# Side chains at the interface of an antibody Fv and a GIY-YIG domain-containing protein

The target was a GIY-YIG domain-containing protein: MKWQVYIILCSDNTLYTGITTDIEKRFHQHETEKGAKYFRGRQPLKVVYLEKDHTRSSAARRESRIKAMNRTDKGLLVSQVNRA

The starting Fv, with each chain numbered sequentially: VH: EVQLVQSGAEVKKPGSSVKVSCKASGGTFRRYRISWVRQAPGQGLEWMGAINARYDDTNYAQKFQGRVTITADESTSTAYMELSSLRSEDTAVYYCARGPSIFSEFDYWGQGTLVTVSS VL: NFMLTQPHSVSESPGKTVTISCTRSSGSIGSGFVQWYQQRPGSAPTTVIYENSKRASGVPDRFSGSIDSSSNSASLTISGLKTEDEADYYCQSTDGITRTWIFGGGTKLTVL

Predicted structure:
Amino acid sequence: MKWQVYIILCSDNTLYTGITTDIEKRFHQHETEKGAKYFRGRQPLKVVYLEKDHTRSSAARRESRIKAMNRTDKGLLVSQVNRA
Amino acid sequence: EVQLVQSGAEVKKPGSSVKVSCKASGGTFRRYRISWVRQAPGQGLEWMGAINARYDDTNYAQKFQGRVTITADESTSTAYMELSSLRSEDTAVYYCARGPSIFSEFDYWGQGTLVTVSS
Amino acid sequence: NFMLTQPHSVSESPGKTVTISCTRSSGSIGSGFVQWYQQRPGSAPTTVIYENSKRASGVPDRFSGSIDSSSNSASLTISGLKTEDEADYYCQSTDGITRTWIFGGGTKLTVL
């Protein structure tokens, strides 16, 4: 099963990083409060970054690395996808 | 090529119901949210509700809650809007519009369906 | 839900610049993306600005969008006005709490 690493821009202008096998399903879960607790009190606006074709373990390692980035580095990462 | 093609104009009596269809071609139907937006003569745009067909997940504007039912049939790539208990103020052009389910904008609009409610 | 308030009408001469405002009544303008639609008489709306400031494909760069947190509003700015810009313009945003879409009341632009 192919895993995806994603970043969501939230209503409070924060960036949320996660992993899933189905980004459309996961986004729906977040916007209906059936997903992560992070979305209690804030709403997902848009998927701004997506890396496809991961194994579960490589997605988890990539997620951890992205979560360790500061906002500037995450912003650069997101802007590279928007130019693609 | 993406197209949203709506059913034809209707004339209805007060107290009846209307069901307008919106057939989507091009793209993957289940990746999109289909919204219904109406416009009374000389008035602005008014969002009525939407469906995410993949999850059969509907949301309605509070004004229409209880009178509107939005459905979709993935096999025919068609969304439907049914408005019940019609009144003269429901006379409007009814548009369907779509946008990606993970975004908030509309990228394509149907041609509109005039529904006239007159006694 | 919040309301989006637009001026009913604006007018300006060809070649000049016009700004159409869109003020949010409650909650932050930044908590949802703002879109702008153009509607000519007898036609369905078309997108001109999405995600606050991005131009839709084929939209001239004289159209620009912005948001301003201090006035809690969005703006559509059209420079170098042309007669073909005469239309109704609507702002739109989302209420993520109720999962609903909100349109502004619309602004009639007249180019004299």
């Amino acid at each position: 099963m192919k895993w995806q690493v994603y970043i969501i821009l939230c209503s409070d202008n924060t960036l949320y990083t996660g992993i899933t096998t189905d980004i459309e399903k996961r986004f729906h879960q977040h916007e209906t409060e059936k997903g992560a607790k992070y979305f209690r009190g804030r709403q997902p606006l848009k998927v701004v970054y997506l890396e496809k074709d991961h194994t579960r373990s490589s997605a988890a390692r990539r997620e951890s690395r992205i979560k360790a980035m500061n906002r500037t580095d995450k912003g650069l990462l997101v802007s590279q996808v928007n130019r693609a | 090529e993406v197209q949203l093609v709506q059913s034809g104009a209707e004339v209805k009596k007060p107290g009846s119901s209307v069901k307008v269809s919106c057939k989507a071609s091009g793209g993957t139907f289940r990746r999109y949210r289909i919204s219904w937006v109406r416009q009374a003569p000389g008035q602005g745009l008014e969002w009525m509700g939407a469906i995410n067909a993949r999850y059969d997940d509907t949301n309605y504007a509070q004004k229409f809650q209880g009178r509107v039912t939005i459905t979709a049939d993935e096999s025919t790539s068609t969304a439907y809007m049914e408005l019940s208990s019609l009144r003269s103020e429901d006379t409007a052009v009814y548009y369907c519009a779509r946008g990606p389910s993970i975004f908030s904008e509309f990228d394509y609009w149907g041609q509109g369906t005039l529904v006239t409610v007159s006694s | 839900n919040f309301m989006l308030t637009q001026p009913h009408s604006v007018s300006e001469s060809p070649g000049k610049t016009v700004t159409i405002s869109c003020t949010r009544s409650s909650g932050s303008i930044g908590s949802g993306f703002v879109q702008w639609y153009q509607q000519r008489p007898g036609s369905a709306p078309t997108t001109v600005i999405y995600e606050n400031s991005k131009r839709a494909s084929g939209v001239p760069d004289r159209f620009s969008g912005s948001i301003d947190s201090s006035s809690n509003s969005a703006s559509l700015t059209i420079s170098g006005l042309k007669t073909e810009d005469e239309a109704d313009y609507y702002c739109q945003s989302t209420d993520g709490i109720t999962r609903t879409w909100i349109f502004g009341g619309g602004t009639k632009l007249t180019v004299l």

Nothing was measured at the bench; all structures and effects on binding were computed.

## VL CDR1 and VH CDR2

Incorporating VL F33H into the starting design, the initial template, sharply reduced predicted affinity. The phenylalanine had rested against target L45 and K46, whereas the histidine candidate could not be placed reliably. A smaller, more polar ring was probably a poor partner for a leucine and the aliphatic stem of a lysine.

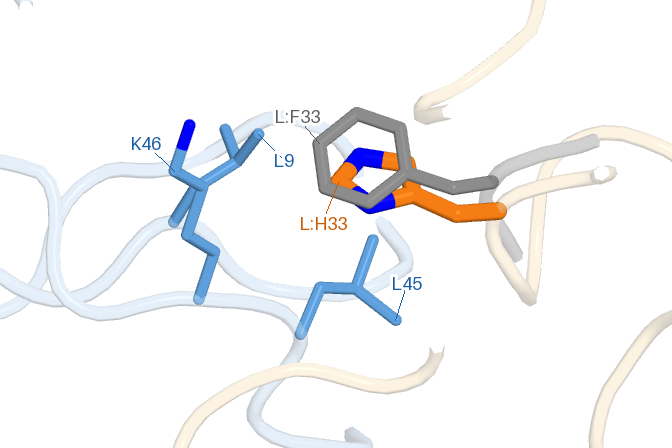
VL F33H near target L9, L45 and K46, with the old side chain in gray, the new one in orange and target residues in blue. The close-ups each come from a single predicted structure, whose polar contacts are dashed; the text counts only contacts that most of the models share.

According to the prediction, the VH Y55F candidate bound far better than the template, and it took over that role. The tyrosine had lain against target K25 and H28, hydrogen bonding to the K25 backbone. Phenylalanine gave up that bond, kept both packing partners and added target E24. Perhaps the hydroxyl had cost more to desolvate than its bond repaid, or had kept the ring from settling onto the helix.

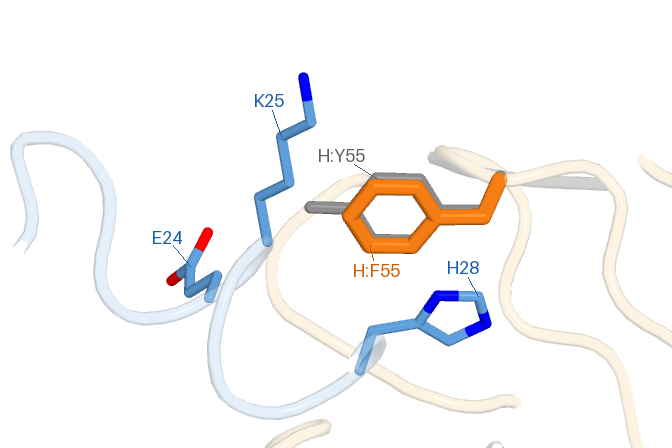
VH Y55F beside target E24, K25 and H28.

When the new template was edited by VH F55Q, it was predicted to bind much less strongly. The ring had covered target E24, K25 and H28, and with glutamine no dependable binding mode emerged. A flexible, polar amide presumably could not supply the same flat, nonpolar surface.

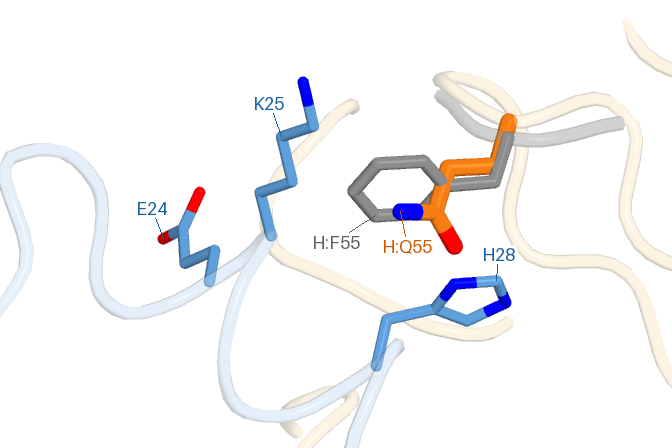
VH F55Q, laid onto the template's pose, with target E24, K25 and H28.

As a result of VH F55L/VL R99Y, computed affinity fell steeply. The pair removed the ring on target E24, K25 and H28, along with an arginine that touched target T32 and formed a salt bridge to target E31. The resulting complex was too uncertain to interpret, and either replacement could have been responsible.

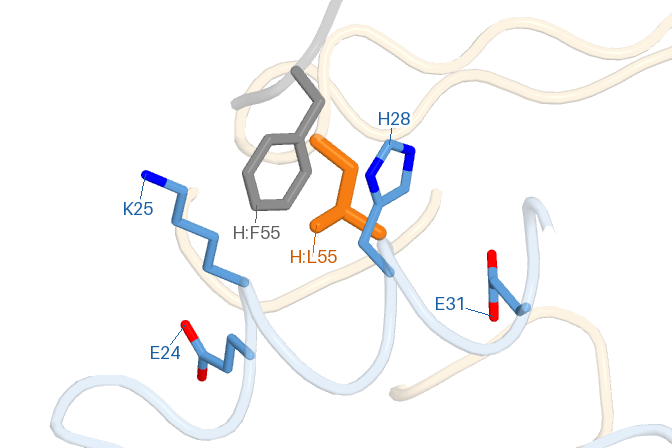
VH F55L, superposed on the template's pose, with target E24, K25, H28 and E31.

## The two CDR3 loops

Incorporating VH I102W raised predicted affinity, and this candidate became the template. Isoleucine had contacted target E24, F27 and V47; tryptophan lay against target F27 and K46. Its neighbour VH F103 moved from target K46 to E31. The broad indole may have better filled the space between the target's helix and strand, although the neighbour's shift could also have contributed.

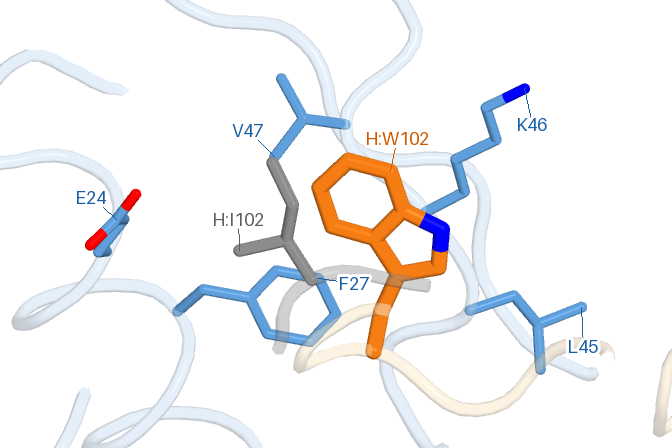
VH I102W among target E24, F27, L45, K46 and V47.

In the prediction, the VH F55Q/W102A candidate bound far worse than the template. It lost one ring from target K25 and H28 and another from target F27 and K46, and had no well-defined position on the target. The glutamine had already been damaging alone, so the cost of the alanine could not be separated out.

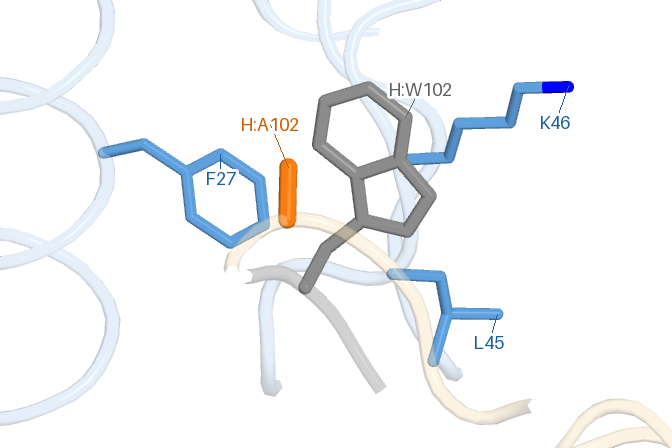
VH W102A, laid onto the template's pose, with target F27, L45 and K46.

Edited by VL R99H, the Fv was expected to bind much less strongly. Arginine had packed against target E31 and paired with its charge, while histidine only grazed target E31 and Q43. Among other adjustments, VH F103 returned to target K46 and VH S101 gained a hydrogen bond to target E24. The shorter, mostly neutral histidine probably lacked the reach and charge that suited this template.

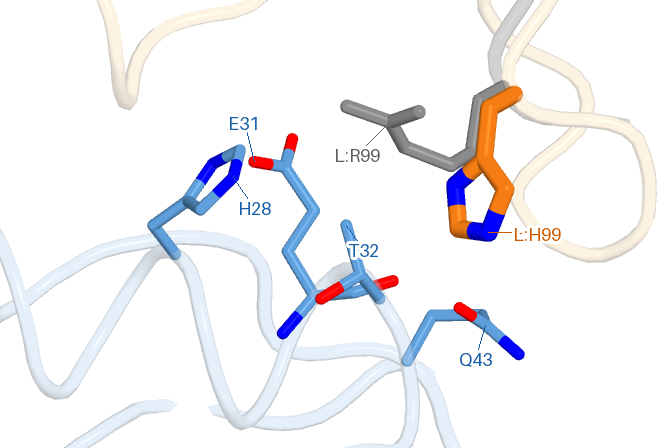
VL R99H near target H28, E31, T32 and Q43.

## The VH loops along the target helix

As a result of VH N52Y/F103E, modelled affinity increased, and both replacements entered the template. The asparagine had made no consistent contact, but tyrosine lay against target E24 and H28 and hydrogen bonded to E24. The new glutamate had no lasting partner, where phenylalanine had touched target E31.

The surroundings changed too. VH R54 gained packing on target E24, and VH W102 gained contact with target I23 and a main-chain hydrogen bond to the backbone of target V47. VL R99 lost its salt bridge to target E31. The tyrosine was a plausible source of the gain, but this candidate alone could not apportion the credit.

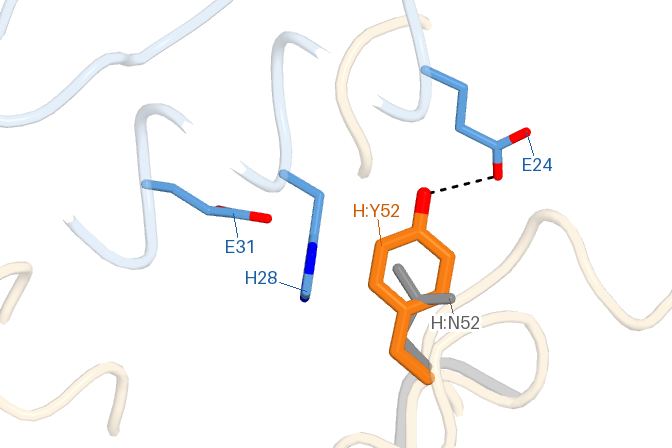
VH N52Y beside target E24, H28 and E31.

Incorporating VH Y52G greatly reduced predicted affinity. Glycine offered nothing in place of the packing on target E24 and H28 or the hydrogen bond to E24, and the return of the salt bridge between VL R99 and target E31 did not compensate. This argued that the tyrosine mattered in this template, though glycine may also have loosened the loop.

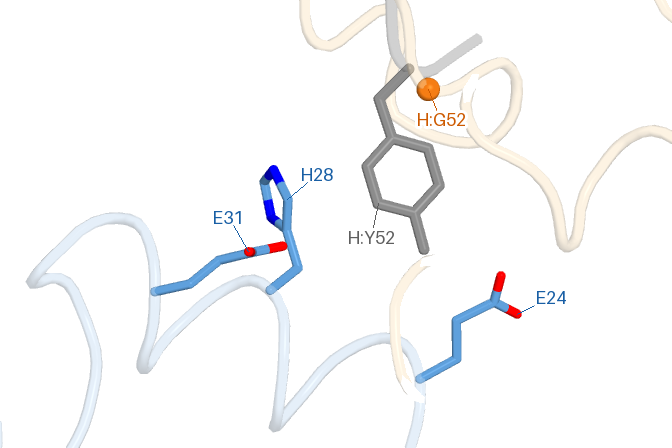
VH Y52G with target E24, H28 and E31.

## VL CDR3 and VH CDR1

According to the prediction, the VL G96R candidate bound worse than the template. Glycine had only brushed target Q43, whereas arginine packed against Q43 and L45 and hydrogen bonded to the L45 backbone. Across the interface, however, VH W102 lost its backbone bond to target V47 and its contact with target L50, and VH R54 lost its packing on target E24. Accommodating the long side chain may have eased the Fv away from more valuable contacts.

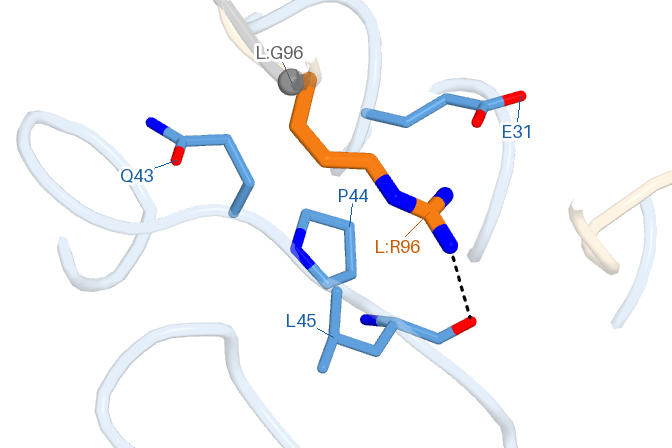
VL G96R near target E31, Q43, P44 and L45.

When the Fv was edited by VH R31N, it was predicted to bind about as strongly, and the template was kept. Arginine had leaned on target E24; asparagine did likewise and added a hydrogen bond to it. A positive charge seemed dispensable here, and the new bond may simply have replaced one to water.

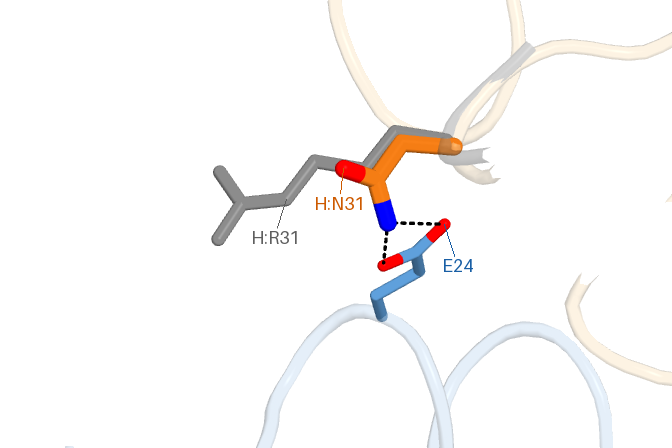
VH R31N beside target E24.

As a result of VH R33Y, computed affinity dropped sharply. The arginine had formed a salt bridge with target E31, and the tyrosine candidate found no trustworthy placement. With VL R99 no longer paired to that glutamate, VH R33 was probably its main countercharge, a role a neutral ring could not fill.

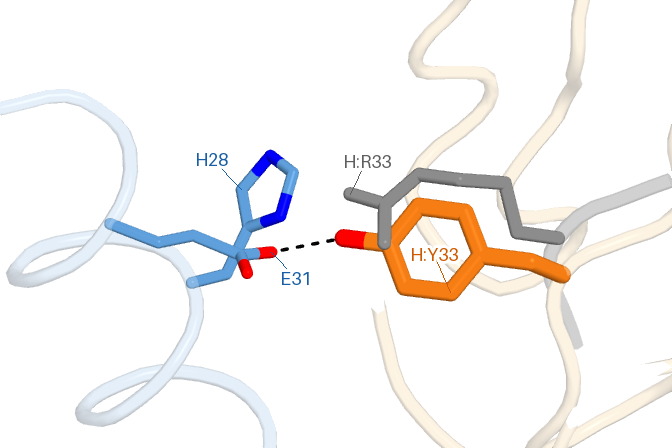
VH R33Y with target H28 and E31.

## The CDR2 loops and their surroundings

Incorporating VH F55L/VL G96H lowered predicted affinity by a wide margin. In the template, phenylalanine covered target E24, K25 and H28, and glycine sat just within reach of target Q43. The candidate's own contacts could not be assigned with confidence. Leucine had now appeared in two poor candidates, consistent with a preference for a ring at VH 55, but both times it came at once with a replacement at another sensitive position.

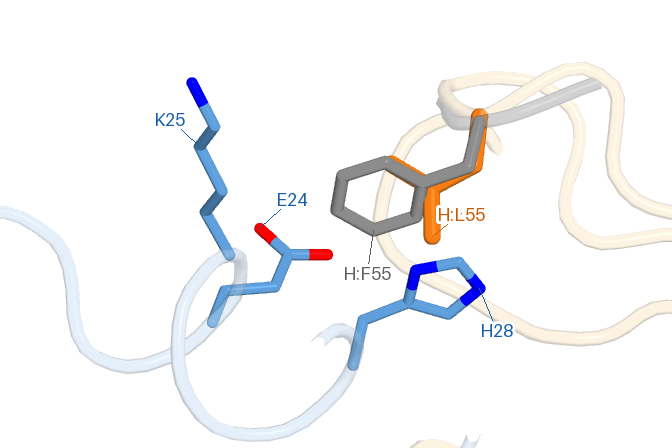
VH F55L, overlaid on the template's pose, with target E24, K25 and H28.

In the prediction, the VL K54N candidate bound much like the template, which stayed unchanged. The lysine had stood close to the like charge of target K46, and asparagine made no persistent contact. Any repulsion was evidently small, perhaps because it was screened by solvent or offset by the salt bridge from VL E51 to the same target lysine.

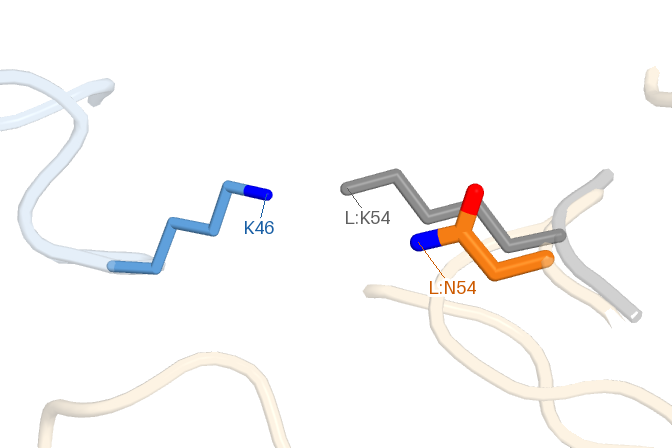
VL K54N near target K46.

Edited by VH R54Y, the Fv was expected to bind far less strongly. Arginine had formed salt bridges to both target D22 and E24, while tyrosine scarcely reached either. These neighbouring carboxylates appeared to favor a guanidinium group, which can offer charge and hydrogen bond donors to both.

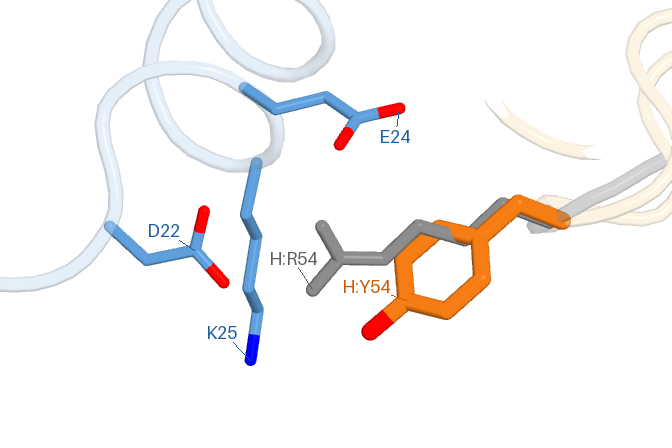
VH R54Y beside target D22, E24 and K25.

With VH R31K, modelled affinity roughly held, and the template kept its arginine. Lysine made only glancing contact with target E24, against which arginine had packed, again suggesting a tolerant position. VH W102 also lost its backbone bond to target V47, so the loss of that bond alone was unlikely to explain the cost of VL G96R.

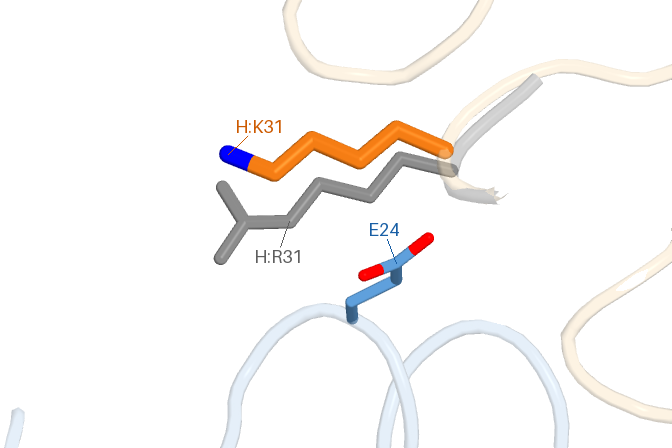
VH R31K beside target E24.

## The whole interface

The best design carried VH N52Y/Y55F/I102W/F103E with an unchanged VL, and was predicted to bind far better than the start, in a confidently modelled complex.

Its sequence was: VH: EVQLVQSGAEVKKPGSSVKVSCKASGGTFRRYRISWVRQAPGQGLEWMGAIYARFDDTNYAQKFQGRVTITADESTSTAYMELSSLRSEDTAVYYCARGPSWESEFDYWGQGTLVTVSS VL: NFMLTQPHSVSESPGKTVTISCTRSSGSIGSGFVQWYQQRPGSAPTTVIYENSKRASGVPDRFSGSIDSSSNSASLTISGLKTEDEADYYCQSTDGITRTWIFGGGTKLTVL

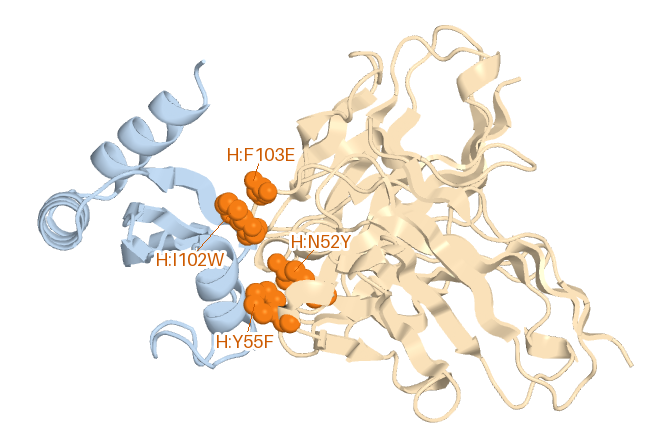
The final complex, with the target in pale blue, the Fv in pale orange and side chains that differ from the start as orange spheres.

The predictions favored aromatic side chains over the target's helix and adjacent strand. VH 55 did best as phenylalanine on target E24, K25 and H28, and VH 52 as a tyrosine that both packed there and hydrogen bonded to target E24. Tryptophan suited VH 102, reaching target I23, E24, F27, V47 and L50, while VL F33 covered target L9, L45 and K46.

Around these rings, the predictions favored arginines facing the target's acids: VH R33 at target E31, and VH R54 at target D22 and E24. Arginine was also preferred at VL 99, although it finally touched only target T32 and was not varied again in that setting. VH D57 on target H28 and VL E51 on target K46 made polar contacts whose value went untested. VH 31 and VL 54 tolerated the polar replacements tried.

The predictions argued against making VH 55 or VL 33 more polar, removing the side chain at VH 52, exchanging VH R33 or R54 for tyrosine, and putting arginine in place of VL G96. An extra hydrogen bond was by itself a poor guide to predicted affinity; this target appeared to reward well-seated rings and well-placed positive charges.